Designing a minibinder against a Paenibacillus winged helix-turn-helix protein

A phenylalanine on a loop between two helices is the landmark of this site, with an arginine just before it and a helix bearing leucines and an isoleucine just after. The target is a winged helix-turn-helix domain-containing protein from Paenibacillus, and the sequence used may be one domain of it.

Target sequence: MLYALSDPVRLSIAAEISRLGECTCGGIDANVVKSTMSHHVRTMREAGVVQVRVQGTQRFLSIRSADLEERFPGLLSSILNAYAGSDAHSSNVL

The starting binder has 78 residues and three helices: SPEKEFLKKRIRELEEKADEVVKRLAEKLGLSPETVEELREAFSSAFRRAEEALKKSPEEAESRIRDLEALADFFFGQ

Computed backbone of the complex, before any changes:
């Protein structure tokens, strides 16, 4: 159950944020219920993958690309490129 | 030193986890052999940087190991 439900949800969320550049939680097009979305975003922040910019009452999410590239050259981009080229991504995009 | 040996053990355990992670990702996403090799190389590079940090500063090495553990858990854990 866990691997079926989480497969490849975190990748799709990260890929969508990367595609949008910067977005709110409501702007993320992923196949998850809203409480699960909150959990994944919190996990992404704690892992240092996502950063939050507060402007007024809005919270904008973006990928910490520069920090991740400095610490792990090529790692995040390789993972996201693999997802973007996969059958799972093509199915979700269509 | 015992601290250095402990950190080396954590790196080895993380390398084993990363290999499993790459295999699972390749299966789930239908990745080509070329893409699988690129992922393996990216992980390998991250581990080499952690090992090099260990030669200079146990604190820096531990920081890199913690970040890698969190990243692995994020992408491929629960």
């Amino acid at each position: 159950m866990l691997y079926a439900l989480s497969d490849p949800v975190r990748l799709s969320i990260a890929a969508e944020i990367s595609r949008l550049g910067e977005c709110t939680c409501g702007g993320i097009d992923a196949n998850v219920v809203k409480s699960t979305m909150s959990h994944h975003v919190r996990t992404m922040r704690e892992a240092g993958v996502v950063q939050v910019r507060v402007q007024g009452t809005q919270r904008f999410l973006s990928i910490r690309s520069a920090d991740l590239e400095e610490r792990f050259p090529g790692l995040l981009s390789s993972i996201l490129n693999a997802y973007a080229g996969s059958d799972a991504h093509s199915s979700n995009v269509l | 030193s015992p601290e250095k040996e402990f950190l080396k053990k954590r790196i080895r355990e993380l390398e084993e986890k990363a290999d499993e992670v790459v295999k699972r990702l390749a299966e789930k996403l239908g990745l080509s052999p070329e893409t699988v090799e690129e992922l393996r190389e990216a992980f390998s590079s991250a581990f080499r940087r952690a090992e090099e940090a260990l030669k200079k500063s146990p604190e820096e090495a531990e920081s890199r190991i913690r970040d890698l553990e969190a990243l692995a858990d994020f992408f491929f854990g629960q």

Every structure and every effect on binding described here is computed, not measured.

At the start, binder helix 3 lays Asp67, Leu68 and Leu71 against that phenylalanine, target Phe72. Further along, binder Phe74 sits among target Arg10, Thr43, Met44, Ala47 and Val49, and binder Phe75 meets target Leu11, Leu76 and Ile79. Binder helix 2 follows the target from Pro73 to Ala82, and helix 1 reaches target Tyr83 and Ser86. Each candidate makes replacements in the best binder so far, called the reference, and is compared with it.

With A46V/A72I, computed binding goes up. In binder helix 2, Ala46 only grazes target Phe72, whereas valine rests against both Phe72 and Leu75, plausibly filling space between two nonpolar side chains. Binder position 72, in helix 3, has no lasting target contact either way. The gain comes despite the loss of two hydrogen bonds to target Arg71 and a contact with Ala47. Neither replacement is tested alone, and both enter the reference.

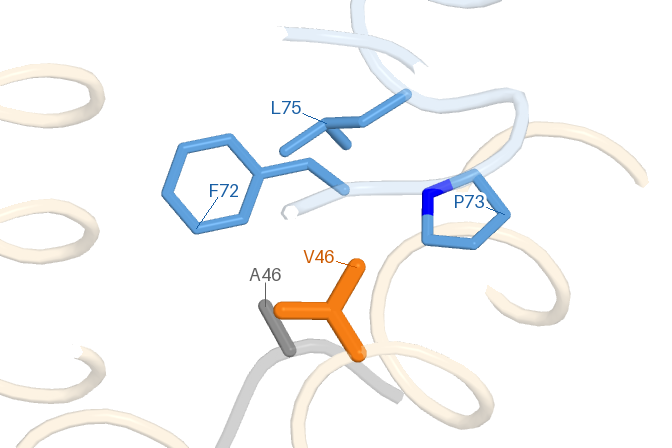
A46V beside target Phe72, Pro73 and Leu75, with the old side chain in gray, the new one in orange and target residues in blue. In every panel, a dashed line is a polar contact in that particular model; the text counts only contacts that most of the models share.

The candidate L31F/V46T/R64Y outperforms the reference in silico. In binder helix 3, Arg64 hardly reaches target Arg71 and Phe72, but tyrosine lies against both and hydrogen-bonds to the Arg71 backbone. Binder Ser63 also regains its bond to that arginine. In the loop after binder helix 1, Phe31 keeps leucine's contact with target Ala82 and adds Ser86. Meanwhile binder Thr46 only brushes valine's former partners, and binder Leu71 leaves target Leu75. The new aromatic contacts may outweigh these losses, though the effects cannot be separated. All three replacements carry forward.

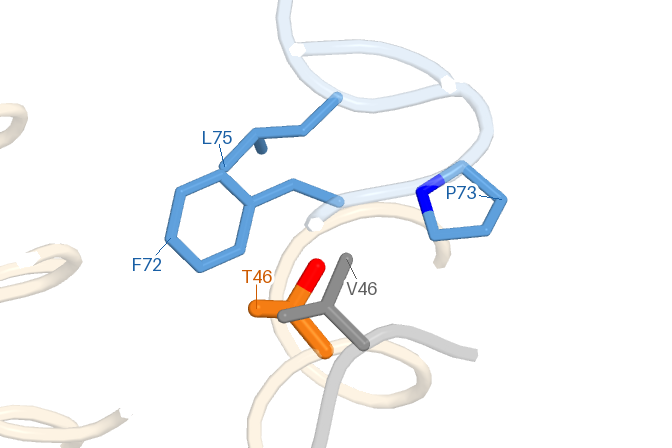
V46T next to target Phe72, Pro73 and Leu75.

L39I, made alone, is predicted to be beneficial. In binder helix 2, leucine touches target Ser78, Ile79 and Ala82, while isoleucine keeps only the first two. Elsewhere, binder Lys28 gains target Pro8, binder Ala42 gains target Gly74, and binder Arg49 hydrogen-bonds to the backbone of target Glu70. Branching closer to the backbone may let the helix settle more comfortably. This candidate becomes the reference.

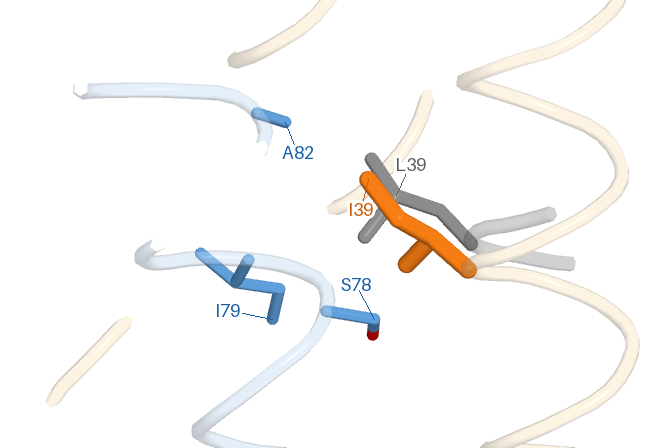
L39I with target Ser78, Ile79 and Ala82.

Under K28L/D73S/F74H, computed binding goes down sharply. Binder Phe74 fills the patch formed by target Arg10, Met44, Ala47 and Val49; histidine instead touches target Ser6, in a shifted pose that takes binder Leu68 and Leu71 off target Phe72. In helix 1, Leu28 loses lysine's hydrogen bond to the target Ser6 backbone and its contact with Pro8. Binder position 73 holds no steady contact before or after. A smaller, more polar ring probably suits the largely nonpolar patch poorly, but K28L may share the blame. The reference stays.

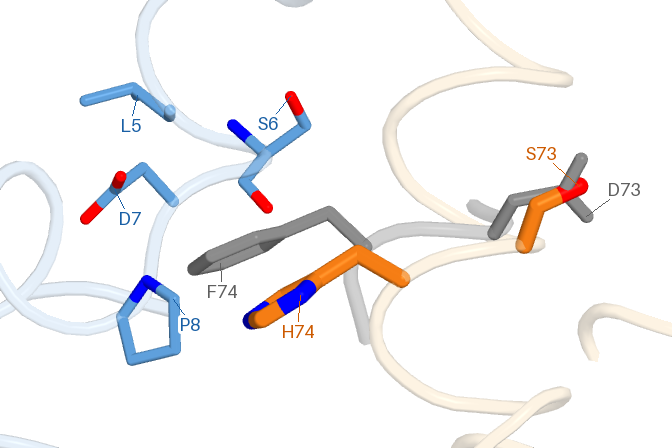
F74H and D73S near target Leu5, Ser6, Asp7 and Pro8, with the old binder overlaid on the new pose.

The single replacement L71V underperforms in silico and is dropped. Leucine in binder helix 3 spans target Phe72 and Leu75, while valine reaches only Phe72. A new contact between binder Phe74 and target Ala14 does not compensate. Since both side chains are nonpolar, the cost likely comes from shorter reach, and perhaps from valine's weaker preference for helices.

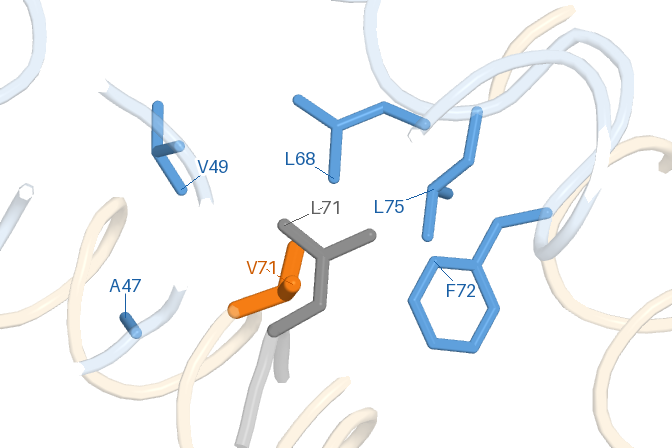
L71V among target Ala47, Val49, Leu68, Phe72 and Leu75.

K28L/F31L/F75Y is predicted to be deleterious. Binder Leu28 again gives up lysine's hold on target Ser6 and Pro8. Binder Leu31 still touches target Ala82, and binder Tyr75 keeps phenylalanine's partners, target Leu11, Leu76 and Ile79. Helix 1 even gains contacts with target Ile79 and Ser86. The lost hydrogen bond or a hydroxyl placed among nonpolar groups could explain the decline. None of the three is kept.

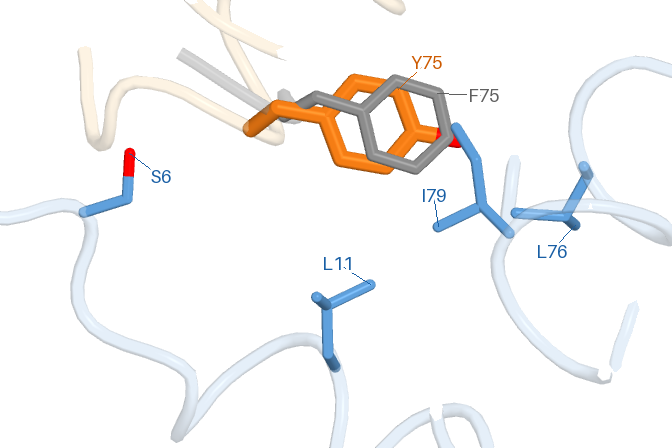
F75Y with target Ser6, Leu11, Leu76 and Ile79.

R49I/F75H underperforms by a wide margin in silico. In binder helix 2, Ile49 still meets target Pro73 but cannot make arginine's side-chain hydrogen bond to the target Glu70 backbone. Binder His75 merely skims target Leu11 and loses Leu76 and Ile79. The binder moves toward the target's N terminus, and its Leu68 and Leu71 part from target Phe72. Losing a nonpolar anchor may cause that movement, although both replacements remove contacts. The reference is unchanged.

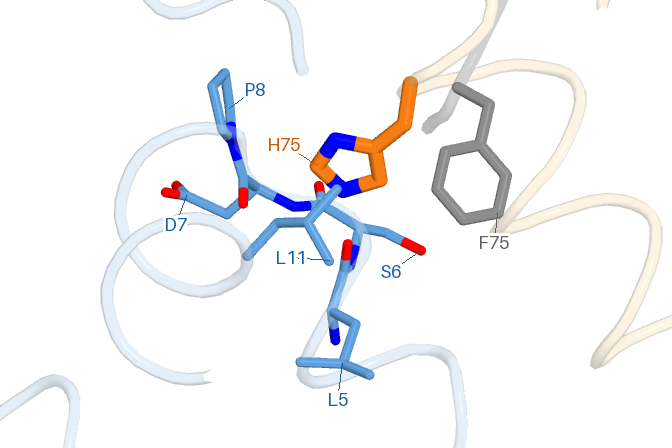
F75H near target Leu5, Ser6, Pro8 and Leu11, with the old binder superposed on the new pose.

For F43M/Q78W, computed binding goes down steeply, and the candidate is set aside. Phe43 in binder helix 2 covers target Leu75 and Ile79, whereas methionine retains only Leu75. At the binder's C terminus, Gln78 lightly touches target Arg10, and tryptophan finds no stable partner. Trading a broad, rigid ring for a flexible chain is a plausible cause, but these modest contact changes do not fully explain so large a drop.

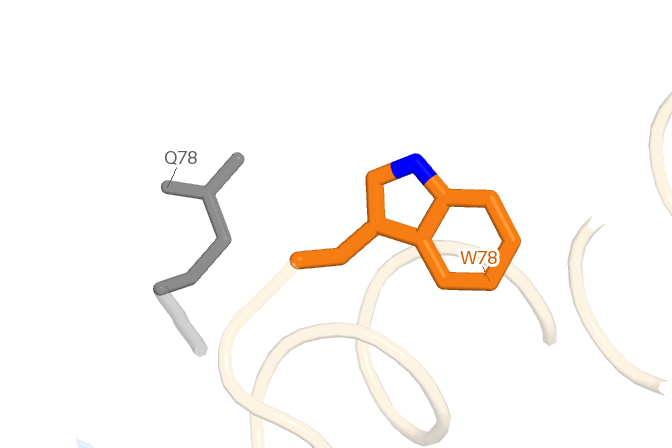
Q78W with the old binder overlaid on the new pose and no target residue near enough to draw.

K23R/L29Y/F75L is predicted to be neutral. In binder helix 1, position 23 makes no regular target contact, while Tyr29 adds target Pro8 and Ala88 to leucine's contact with Tyr83. Binder Leu75 keeps target Ile79 but loses Leu11 and Leu76, and binder Glu38 picks up target Ser78. Gains and losses may cancel, so leucine is not shown to equal phenylalanine at binder position 75. The reference stands.

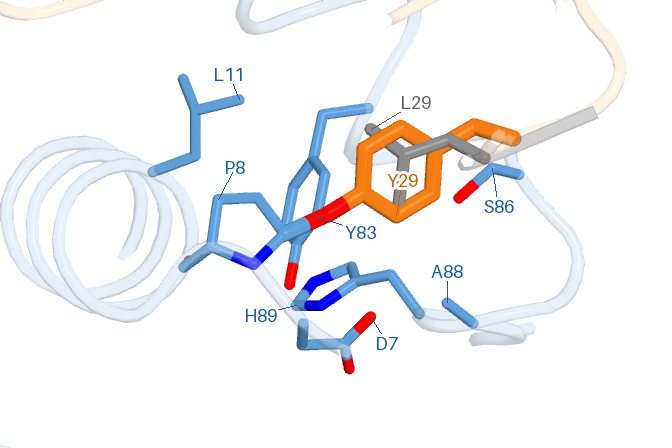
L29Y amid target residues including Pro8, Tyr83, Ser86 and Ala88.

With L25A/S63G/F75Q, computed binding goes down. Each replacement removes something: Ala25 in binder helix 1 loses target Leu11, Gly63 in helix 3 loses the hydrogen bond to target Arg71, and binder Gln75 holds none of phenylalanine's partners. As in the His75 candidate, the binder shifts toward the target's N terminus and its Leu68 and Leu71 leave target Phe72. The repetition suggests that a nonpolar side chain at binder position 75 helps seat helix 3. Nothing carries forward.

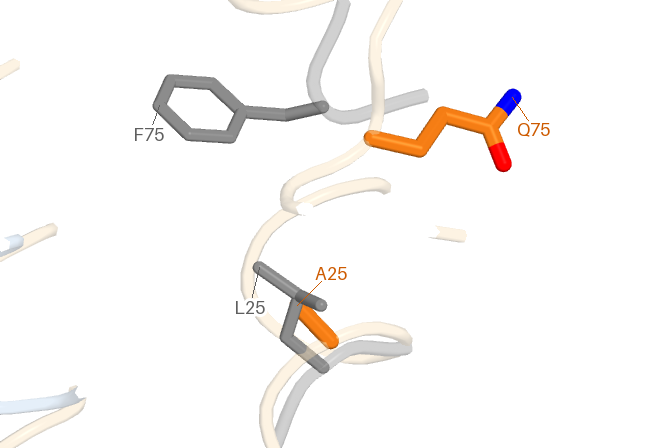
F75Q and L25A, with the old binder superposed on the new pose and no target residue within drawing distance.

The pair D67G/A70R outperforms the reference in silico. In binder helix 3, Asp67 forms a salt bridge with target Arg71 and leans on Phe72, while glycine scarcely touches either. Binder Arg70 only grazes target Glu46 and Ala47, much as alanine grazes Ala47, and binder Ser63 loses its hydrogen bond. The contacts do not explain the improvement. A more positive surface near target Glu46 might help, but no salt bridge appears there. Both replacements join the reference.

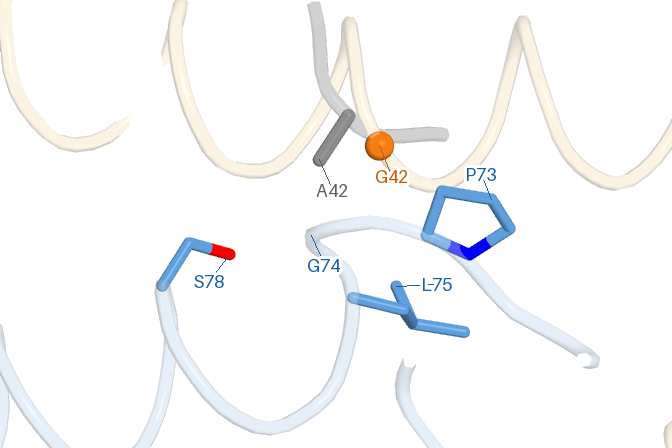
A42G beside target Pro73, Gly74, Leu75 and Ser78.

That figure's replacement belongs to a candidate made just before D67G/A70R, from the preceding reference: K23D/A42G, which is predicted to be strongly deleterious and is not kept. Ala42 in binder helix 2 fits against target Gly74 and Leu75, while glycine only brushes Pro73 and Leu75. Binder position 23 has no steady contact either way. Losing the methyl group may loosen both packing and helix, though the charge reversal could also contribute.

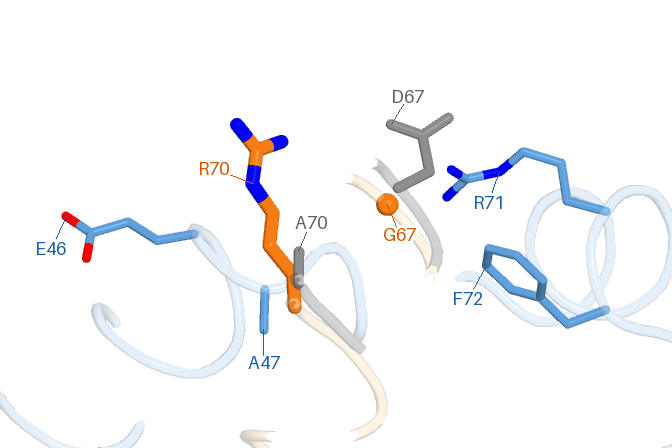
D67G and A70R with target Glu46, Ala47, Arg71 and Phe72.

E34A/T35A leaves computed binding about level with the reference bearing Gly67 and Arg70. In binder helix 2, position 34 has no consistent partner, and alanine at 35 touches target Ala82 just as threonine does. Neither original side chain seems essential, but the replacements are not adopted.

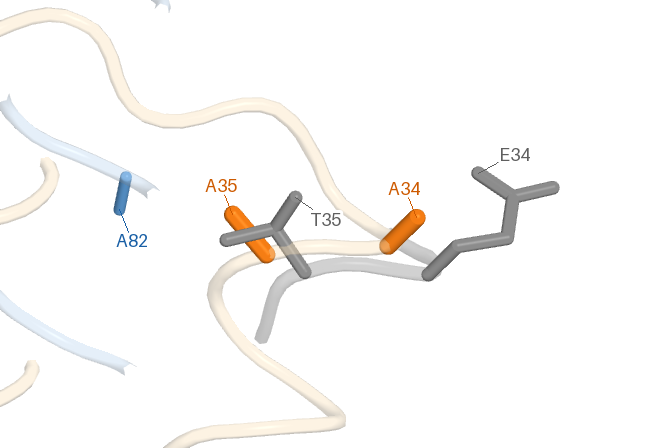
T35A and E34A near target Ala82.

A42Y/Y64L underperforms severely in silico and is discarded. No reliable pose emerges, so the new contacts are unknown. In the reference, binder Ala42 lies close to target Gly74 and Leu75, where a tyrosine may not fit. Leucine at binder position 64 also lacks the ring and hydroxyl that tyrosine presents to target Arg71 and Phe72. Either change could be responsible.

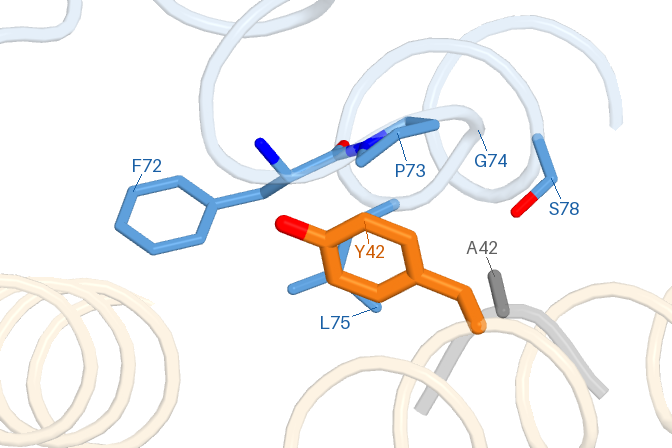
A42Y placed on the earlier design's pose, with target Phe72, Pro73, Gly74, Leu75 and Ser78.

G77P is predicted to be deleterious. In the binder's tail, Gly77 makes a backbone hydrogen bond to target Arg10. Proline touches target Tyr3 and Arg10 but loses that bond, possibly because its ring restricts the backbone shape needed to form it. Glycine stays.

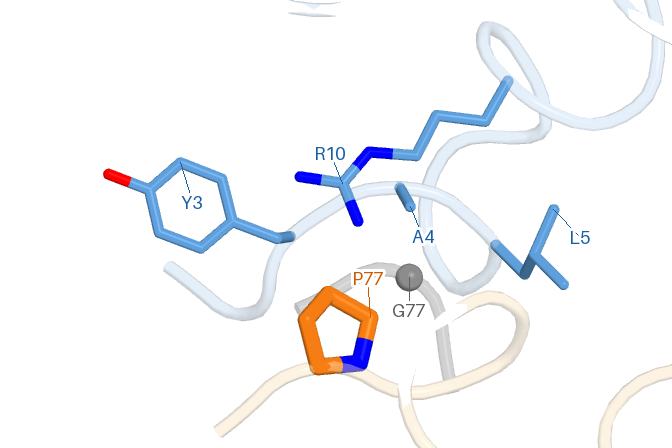
G77P near target Tyr3, Ala4, Leu5 and Arg10, with the old binder overlaid on the new pose.

With I39K/G67L, computed binding goes down greatly. The pose is too uncertain to assign contacts. Lysine would bring a charge to where binder Ile39 meets target Ser78 and Ile79, and leucine would add bulk where binder Gly67 skims target Arg71 and Phe72. Either could disrupt the fit, and the reference is retained.

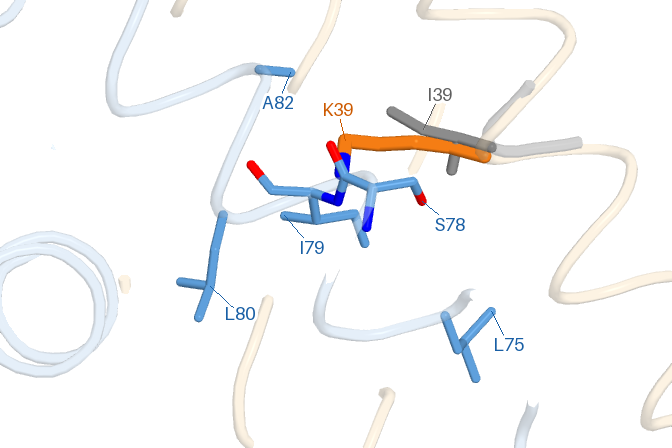
I39K placed on the earlier design's pose, with target Leu75, Ser78, Ile79, Leu80 and Ala82.

The best design overall carries L31F/L39I/A46T/R64Y/D67G/A70R/A72I. It far outperforms the start in silico, and its interface is predicted with confidence.

Final sequence: SPEKEFLKKRIRELEEKADEVVKRLAEKLGFSPETVEEIREAFSSTFRRAEEALKKSPEEAESYIRGLERLIDFFFGQ

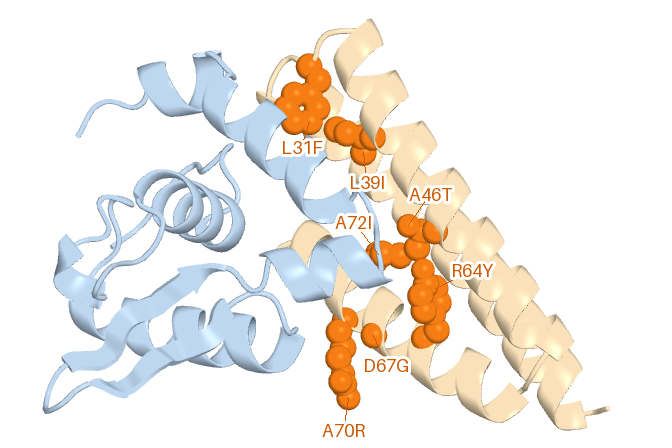
The whole final complex, with the target in pale blue, the binder in pale orange and side chains that differ from the start as orange spheres.

The predictions favor a mostly nonpolar face covering target Phe72, Leu75 and Ile79. On binder helix 2, that means isoleucine at 39, a small alanine at 42 and phenylalanine at 43, with Thr46 beside target Phe72. On helix 3, it means leucines at 68 and 71, phenylalanine at 74 for the patch around target Met44, and phenylalanine at 75 for target Leu76 and Ile79. Around this face, the favored design hydrogen-bonds from binder Arg49 and Tyr64 to the backbone of target Glu70 and Arg71, and from the binder Gly77 backbone to target Arg10. The salt bridge to target Arg71 appears dispensable, and binder positions 34 and 35 tolerate alanine.

Single replacements support isoleucine over leucine at binder position 39 and argue against valine at 71 and proline at 77. Less directly, because they come in combinations, the predictions disfavor polar residues at 74 and 75, a charge at 39, glycine or a large ring at 42, methionine at 43, and leucine in place of Lys28 or Tyr64.